# Fitting a nanobody to a Streptomyces primase/polymerase domain

A surface that mixes charged and hydrophobic side chains poses a double problem: a binder must cover the nonpolar patches while compensating any polar groups it takes away from water. The site considered here, formed by strands and loops of a Streptomyces DNA primase/polymerase bifunctional N-terminal domain-containing protein, is such a surface.

Target sequence: MCDAPRQSEETLGVRPHNVPVNAPNSELNIEWIPDSGFQLRKAGVQFDAVRVDGDDGRRLADLMEAITGGEPGPVVTEASGRRGVYFLVPAGTTAGRAWPQGVTRLNATTGSVSYVPVPALTGRTWPLEWRYPPTCPGRFVHTLILLNAAFLLLG

The binder is a 125-residue nanobody that initially cannot be placed on the target with confidence.

Starting sequence: EVQLQASGGGFVQPGGSLRLSCAASGYTSSLKSVGWFRQAPGKEREFVSAISWDESGDTYYADSVKGRFTISRDNSKNTVYLQMNSLRAEDTATYYCAPAYGLAITLSGDEYDYWGQGTQVTVSS

Structure prediction before any mutation:
């Protein structure tokens, strides 16, 4: 993990007040995740996204879980419409590469910008949910692993 | 290329109602869905509602407006409507409409040109 577990230790019982229960995002300190519902986040800032719709996207997420030993990085699913699966990758890493058909890149390029829907970690976020929530700030899906997996599955 | 123009904003008292329109022109056959977004001064632009342009007609709402706002479309006029009921001071913002694909958006051109002027909704007594 990016941080060792830090307990708010009640060492010696000197903590003078009940600390409010942390909102889920406050434990991770991830600024681009909303506190509730979902929000659009501009691609090319913290992350880009790779979207694959429907069952293909879900099979790609399964393959990424298998390849990465259970830690594929942050992945969002959309339950309605075209049922997109969004793989969040480091900003700037989807450009300049060939991707198989069936992949939509959400990034920032000259003359184009994308906005990626991002749900909160808890509460009602329909139609979005985290299939694999982020486990620490700055850790994203590995772009080259994803690219290779996408070609294996869709190519 | 499709062009979207938001209109119908105005001044309304709390608890009142207002209906916004988003008129589509140009290459409307390429339009996949339409989303409504809003931005209050000093705050980030947030999602409000979206509707699919295809036969599914799926609708989406932010939690903050669910039950109060209704999105609909009129295919004969290439127009999407946002019916806003039970308006609150917190709904005060400039409202924008934009083409969407599911809930994701990809826009061409400069960021400021993407959103256009929007339409102002002011809820105040």
């Amino acid at each position: 993990m990016c941080d060792a577990p830090r307990q708010s230790e009640e060492t010696l019982g000197v903590r003078p007040h009940n600390v409010p229960v942390n909102a889920p995002n406050s434990e991770l300190n991830i600024e681009w995740i909303p506190d509730s519902g979902f929000q659009l986040r501009k691609a090319g800032v913290q992350f880009d996204a790779v979207r694959v719709d429907g069952d293909d996207g879900r099979r790609l997420a399964d393959l990424m879980e298998a390849i990465t030993g259970g830690e594929p990085g942050p992945v969002v699913t959309e339950a309605s419409g075209r049922r997109g699966v969004y793989f969040l990758v480091p900003a700037g890493t989807t450009a300049g590469r060939a991707w198989p058909q069936g992949v939509t890149r959400l990034n920032a390029t000259t003359g184009s910008v994308s906005y990626v829907p991002v749900p909160a970690l808890t509460g009602r976020t329909w139609p979005l949910e985290w299939r694999y929530p982020p486990t620490c700030p700055g850790r994203f899906v590995h772009t080259l692993i994803l690219l290779n997996a996408a070609f294996l599955l869709l190519g | 290329e499709v062009q979207l123009q938001a209109s119908g904003g105005g001044f309304v008292q709390p608890g009142g109602s207002l209906r916004l329109s988003c008129a589509a022109s140009g290459y409307t056959s390429s339009l996949k869905s339409v989303g409504w977004f809003r931005q209050a001064p000093g705050k980030e632009r947030e999602f409000v509602s979206a509707i699919s342009w295809d036969e599914s007609g799926d609708t989406y709402y932010a939690d903050s407006v669910k039950g109060r706002f209704t999105i609909s479309r009129d295919n004969s006029k290439n127009t999407v409507y946002l019916q806003m009921n039970s308006l609150r001071a917190e709904d005060t913002a400039t409202y924008y409409c934009a083409p969407a694909y599911g809930l994701a958006i990809t826009l061409s051109g400069d960021e400021y040109d993407y959103w256009g002027q929007g339409t102002q909704v002011t809820v105040s007594s």

Residues are numbered sequentially along each chain, not by an antibody scheme. Every gain, loss and tie described here, like every structure, is computed rather than measured.

## A104L+I105V

The CDR3 mutant A104L+I105V underperforms the starting design in silico. It enlarges one aliphatic side chain and shortens its neighbour, but neither design has a reliable pose to explain the result.

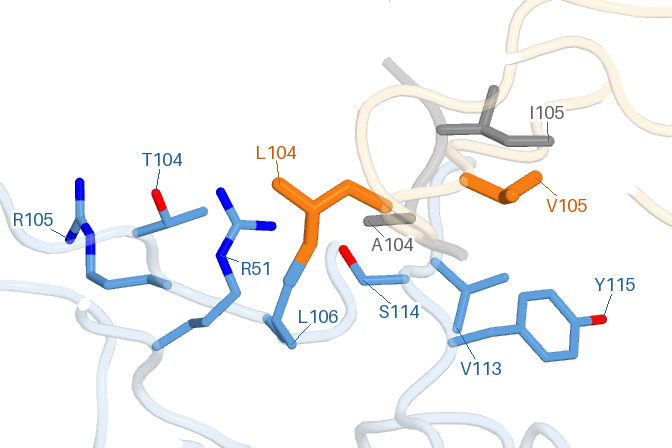
A104L+I105V near target Leu106 and Tyr115, with old side chains gray, new ones orange and target residues blue. Dashes in these pictures mark polar contacts in a single prediction; the text follows the consensus of the predictions, so the two can differ.

## G109Y

G109Y leaves predicted binding about unchanged and is not kept. Replacing this flexible CDR3 glycine with an aromatic residue still leaves the binder's placement uncertain.

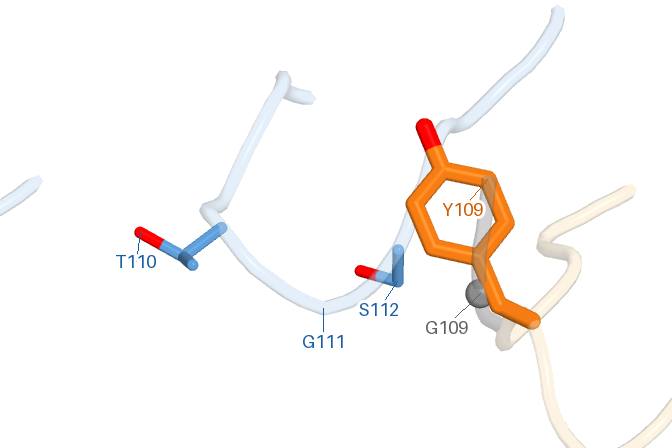
G109Y beside target Thr110, Gly111 and Ser112.

## I105N

I105N is a poorer predicted binder than the start. Trading hydrocarbon for an amide may cost CDR3 useful nonpolar surface, though there are no dependable contacts to confirm this.

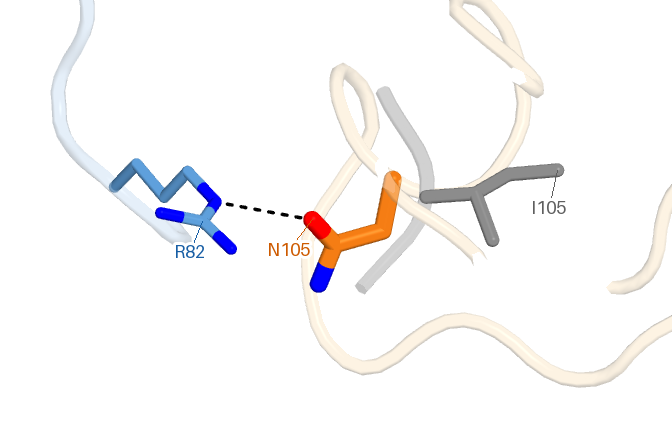
I105N with target Arg82.

## D58N+L103R

D58N+L103R comes out behind in the prediction, so the start remains the running best. CDR2 loses an acid and CDR3 exchanges leucine for a cation, with no trustworthy pose to show which matters.

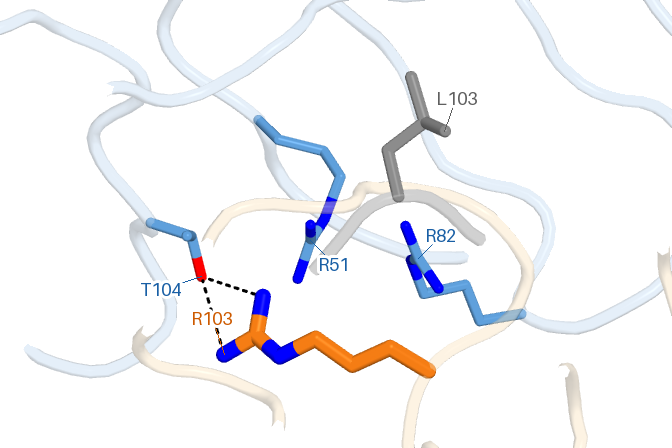
L103R with target Arg51, Arg82 and Thr104.

## S108E+G109V

S108E+G109V, in CDR3, outperforms the start in silico and becomes the running best. The binder now has a defined pose, in which its Glu108 grazes target Thr104 and Arg105 while its Val109 has no consistent partner. Attraction to the arginine or a stiffer loop could contribute, but such sparse contacts settle little.

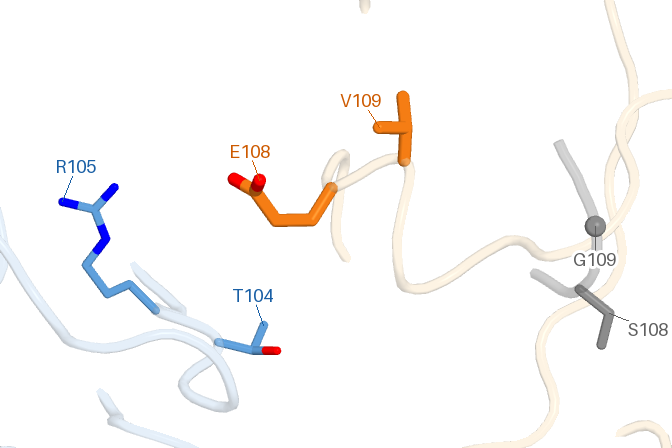
S108E+G109V near target Thr104 and Arg105.

## G102V+T106I+D110W

G102V+T106I+D110W is predicted to diminish binding sharply. In the running best's CDR3, Gly102 brushes target Glu78 and Arg82, Thr106 rests on target Leu106 and hydrogen-bonds to target Ser114, and Asp110 makes a backbone hydrogen bond to target Arg82. The mutant has no reliable pose, perhaps because of the lost hydroxyl or the added bulk.

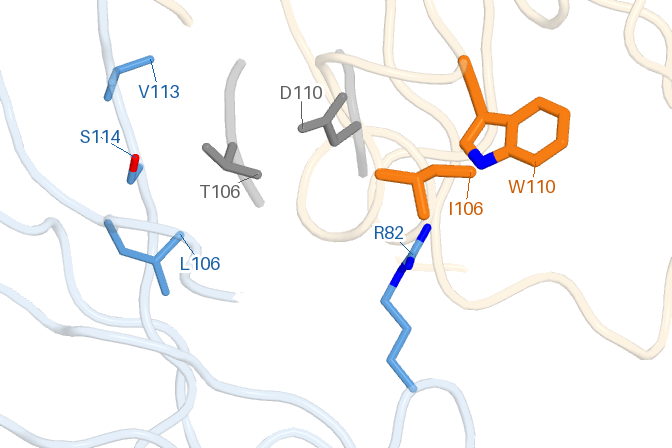
T106I+D110W with target Arg82, Leu106 and Ser114.

## I105L+T106R

I105L+T106R underperforms in silico. Binder Ile105 lies against target Leu40 and Tyr115 and pairs its backbone with the latter's, while binder Thr106 bonds to target Ser114. Both are β-branched, a shape that favours extended backbones, so replacing them may loosen CDR3 from this target strand. The mutant's placement is uncertain.

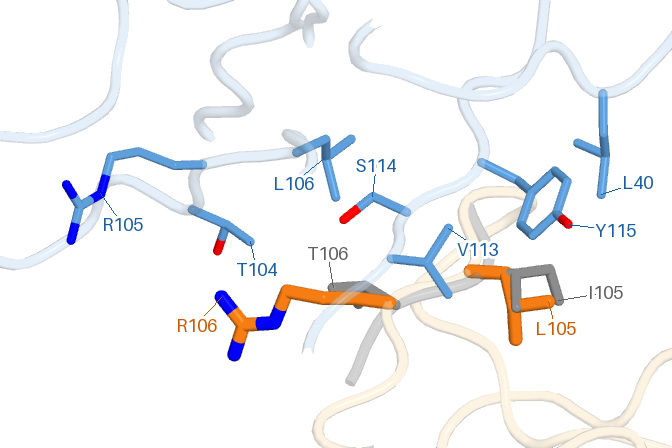
I105L+T106R beside target Leu40, Ser114 and Tyr115.

## Y101K+G102N+L107F

The CDR3 mutant Y101K+G102N+L107F comes out ahead in the prediction and is carried forward. Lys101, like the tyrosine before it, only skims target Gly81 and Arg82. Asn102 presses against target Arg51 and Arg82, where glycine offered little, and Phe107 extends leucine's contact with target Ser112 to the flanking Gly111 and Val113.

Elsewhere, binder Asp54 meets target Phe38 and binder Glu108 hydrogen-bonds to target Ser112. Binder Asp63 loses its salt bridge to target Lys42, and binder Thr106 its earlier packing and hydrogen bond. Fuller coverage plausibly outweighs these losses, although no single mutation can be credited.

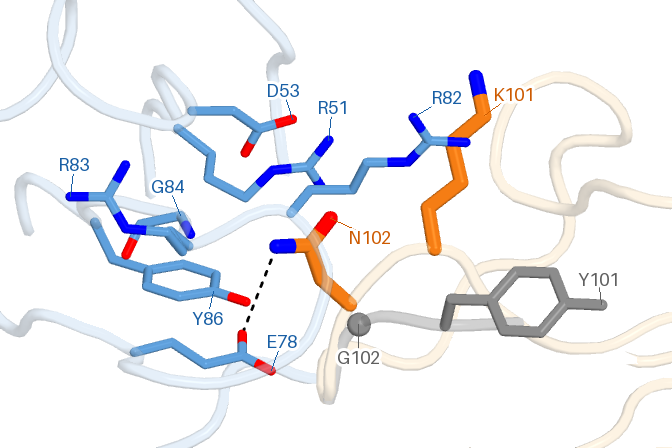
G102N+Y101K among target Arg51, Asp53, Glu78 and Arg82.

## F107R+Y114M

F107R+Y114M gives a far poorer predicted binder. In CDR3, Arg107 hydrogen-bonds to the backbone of target Gly111 but gives up phenylalanine's packing on target Val113, and Met114 loses tyrosine's faint contact with target Arg82. The bond from binder Glu108 to target Ser112 also disappears. The new polar contact apparently cannot make up for the aromatic rings.

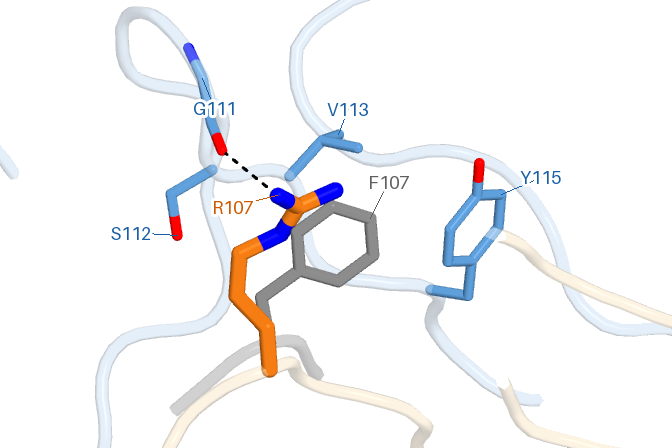
F107R beside target Gly111, Ser112 and Val113.

## N102D

With N102D, the design falls far behind in the prediction and loses its defined pose. Binder Asn102 sits against target Arg51 and Arg82, so an acid might seem complementary. However, target Asp53 and Glu78 are also close, and aspartate probably repels them while lacking the amide's ability to donate hydrogen bonds.

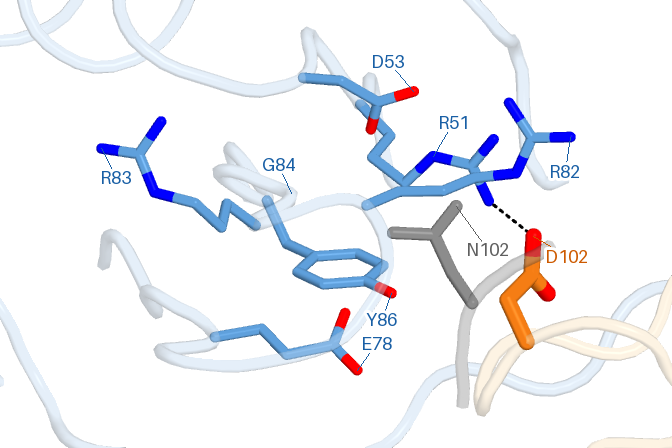
N102D among target Arg51, Asp53, Glu78 and Arg82.

## D58N+E108R

D58N+E108R is predicted to boost binding and becomes the running best. In CDR2, Asn58 lightly touches target Gln39, where aspartate had no steady partner. In CDR3, Arg108 exchanges glutamate's hydrogen bond to target Ser112 for one to the backbone of target Arg105, which may be why a cation is accepted near another arginine. Binder Trp53 also gains packing on target Trp126, while binder Phe107 leaves target Ser112. Either mutation could underlie the gain.

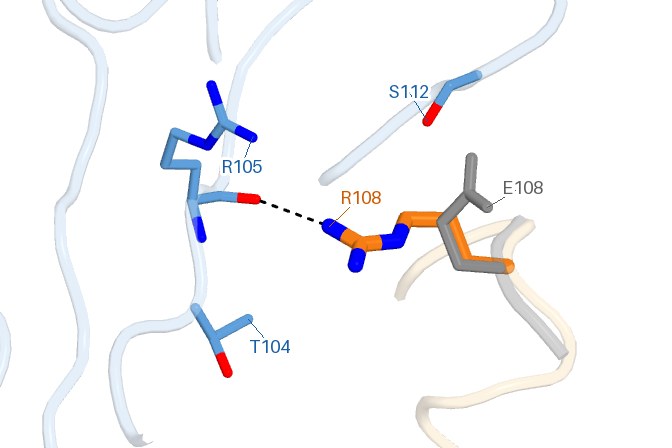
E108R with target Thr104, Arg105 and Ser112.

## E111T

E111T underperforms severely in silico. Glu111 of CDR3 forms a salt bridge with target Arg51, which a short, neutral threonine cannot reproduce. This mutation alone leaves the pose uncertain, suggesting that the ion pair is an anchor.

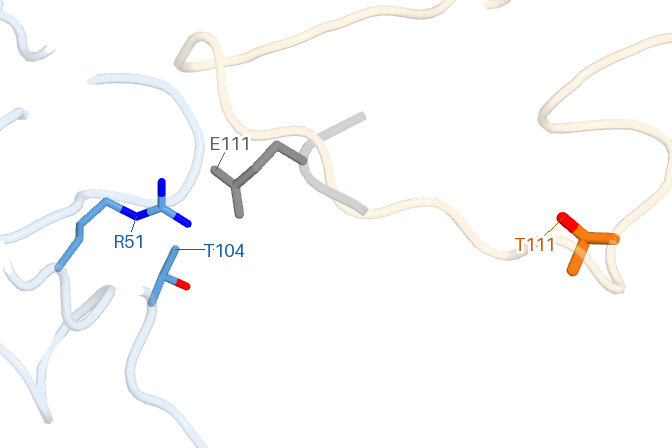
E111T with target Arg51 and Thr104.

## N102S+L103W+R108Y

N102S+L103W+R108Y is a much poorer predicted binder. In CDR3, Ser102 hydrogen-bonds to target Arg51 and Tyr86, in place of asparagine's packing on target Arg51, Glu78 and Arg82. Trp103 keeps most of leucine's contacts and adds a hydrogen bond to target Glu78, but loses target Leu128. Tyr108 bonds to target Asn107 instead of the target's Arg105 backbone.

Binder Ala104 and Phe107 gain some packing, yet binder Trp53 leaves target Trp126 and Pro127, and binder Lys101 loses its backbone pairing with target Arg82. The new hydrogen bonds may come at the expense of overall fit.

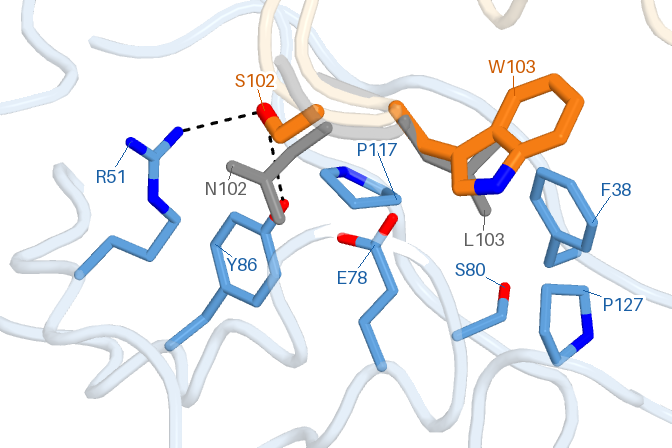
L103W+N102S with target Phe38, Arg51, Glu78 and Tyr86.

## I105W

Predicted binding is greatly diminished by I105W. Binder Ile105 fits against target Leu40 and Tyr115 while keeping its backbone bond to the tyrosine. The mutant cannot be placed reliably, probably because an indole is too large for that arrangement.

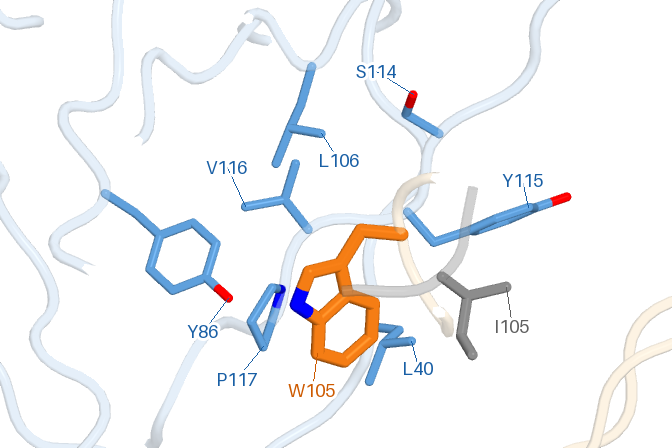
I105W near target Leu40, Tyr86 and Tyr115.

## L103F

L103F yields a better predicted binder and is kept. Like leucine, Phe103 of CDR3 lies against target Glu78, Pro117, Pro127 and Leu128 and bonds through its backbone to the glutamate, though it no longer meets target Phe38. Binder Ala104 gains a backbone hydrogen bond to target Tyr86, whereas binder Trp53 leaves target Trp126 and binder Lys101 loses its backbone bond to target Arg82. A flat ring smaller than tryptophan's may seat the loop better in this largely nonpolar patch.

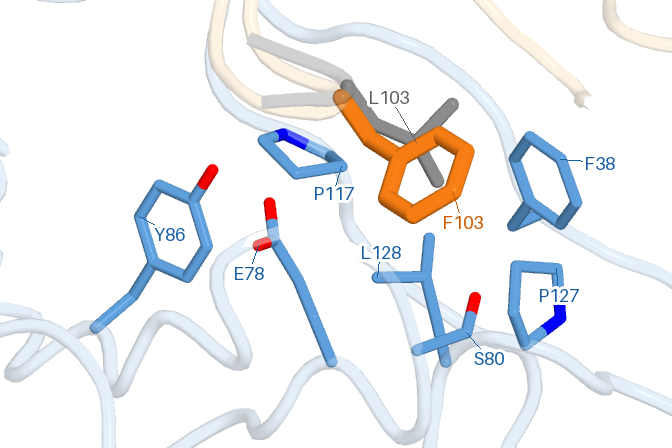
L103F among target Glu78, Pro117, Pro127 and Leu128.

## L31T+D113L

L31T+D113L comes out far behind in the prediction, with no dependable pose. Leu31 of CDR1 rests on target Trp126, and Asp113 of CDR3 forms a salt bridge with target Arg82. The mutant shrinks the hydrophobic partner and removes the charge, and either loss could be responsible.

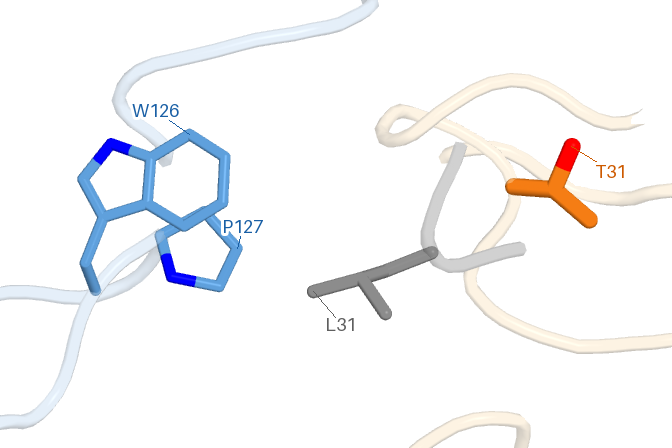
L31T beside target Trp126 and Pro127.

## N58T+A104P

N58T+A104P underperforms by a wide margin in silico and cannot be confidently placed. Binder Asn58 only grazes target Gln39, whereas binder Ala104 both packs against target Tyr86 and bonds to it through the backbone. Proline restricts the backbone and lacks an amide hydrogen, making it the likelier cause, though it is not tested alone.

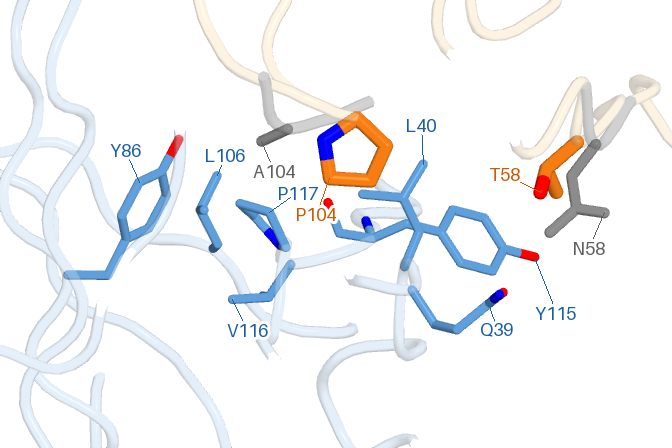
A104P+N58T with target Gln39, Leu40 and Tyr86.

## The resulting design

The overall best is the mutant obtained with L103F, a far better predicted binder than the start, with a confidently modelled interface. Relative to the start, it carries D58N+Y101K+G102N+L103F+L107F+S108R+G109V.

Final sequence: EVQLQASGGGFVQPGGSLRLSCAASGYTSSLKSVGWFRQAPGKEREFVSAISWDESGNTYYADSVKGRFTISRDNSKNTVYLQMNSLRAEDTATYYCAPAKNFAITFRVDEYDYWGQGTQVTVSS

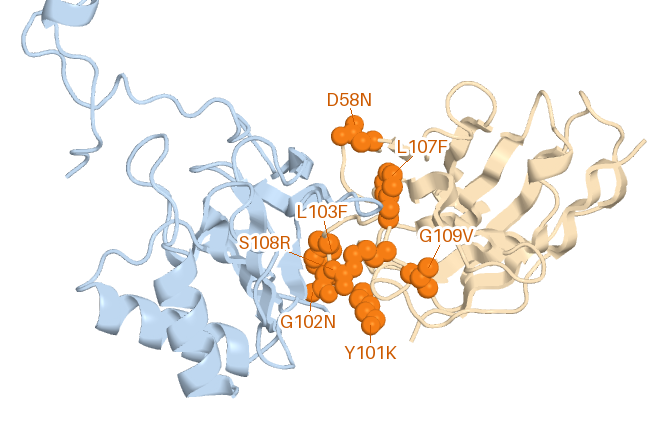
The final complex, with the target pale blue, the binder pale orange and side chains that differ from the start as orange spheres.

The predictions favour an interface carried by CDR3. Its nonpolar core has phenylalanine at 103 against target Pro117, Pro127 and Leu128, a small alanine at 104 on target Tyr86, and isoleucine at 105 on target Leu40 and Tyr115. Binder Ile105 and Phe107 pair their backbones with target Tyr115 and Val113, with binder Thr106 resting on target Ser114 between them. Outside CDR3, binder Leu31, Asp54 and framework Tyr60 cover target Trp126, Phe38 and Tyr115, respectively.

At the polar positions, the predictions favour a neutral amide at binder 102, hydrogen-bonding to target Arg51, Asp53 and Glu78, and acids at binder 111 and 113 to pair with target Arg51 and Arg82. Arginine at binder 108 supplies a long donor that reaches the target backbone. The clearest things to avoid in the binder are aspartate at 102, asparagine or tryptophan at 105, and loss of the acid at 111. Tryptophan at 103, proline at 104, arginine at 107 and leucine at 113 also appear disfavoured, though only on the evidence of combined mutations.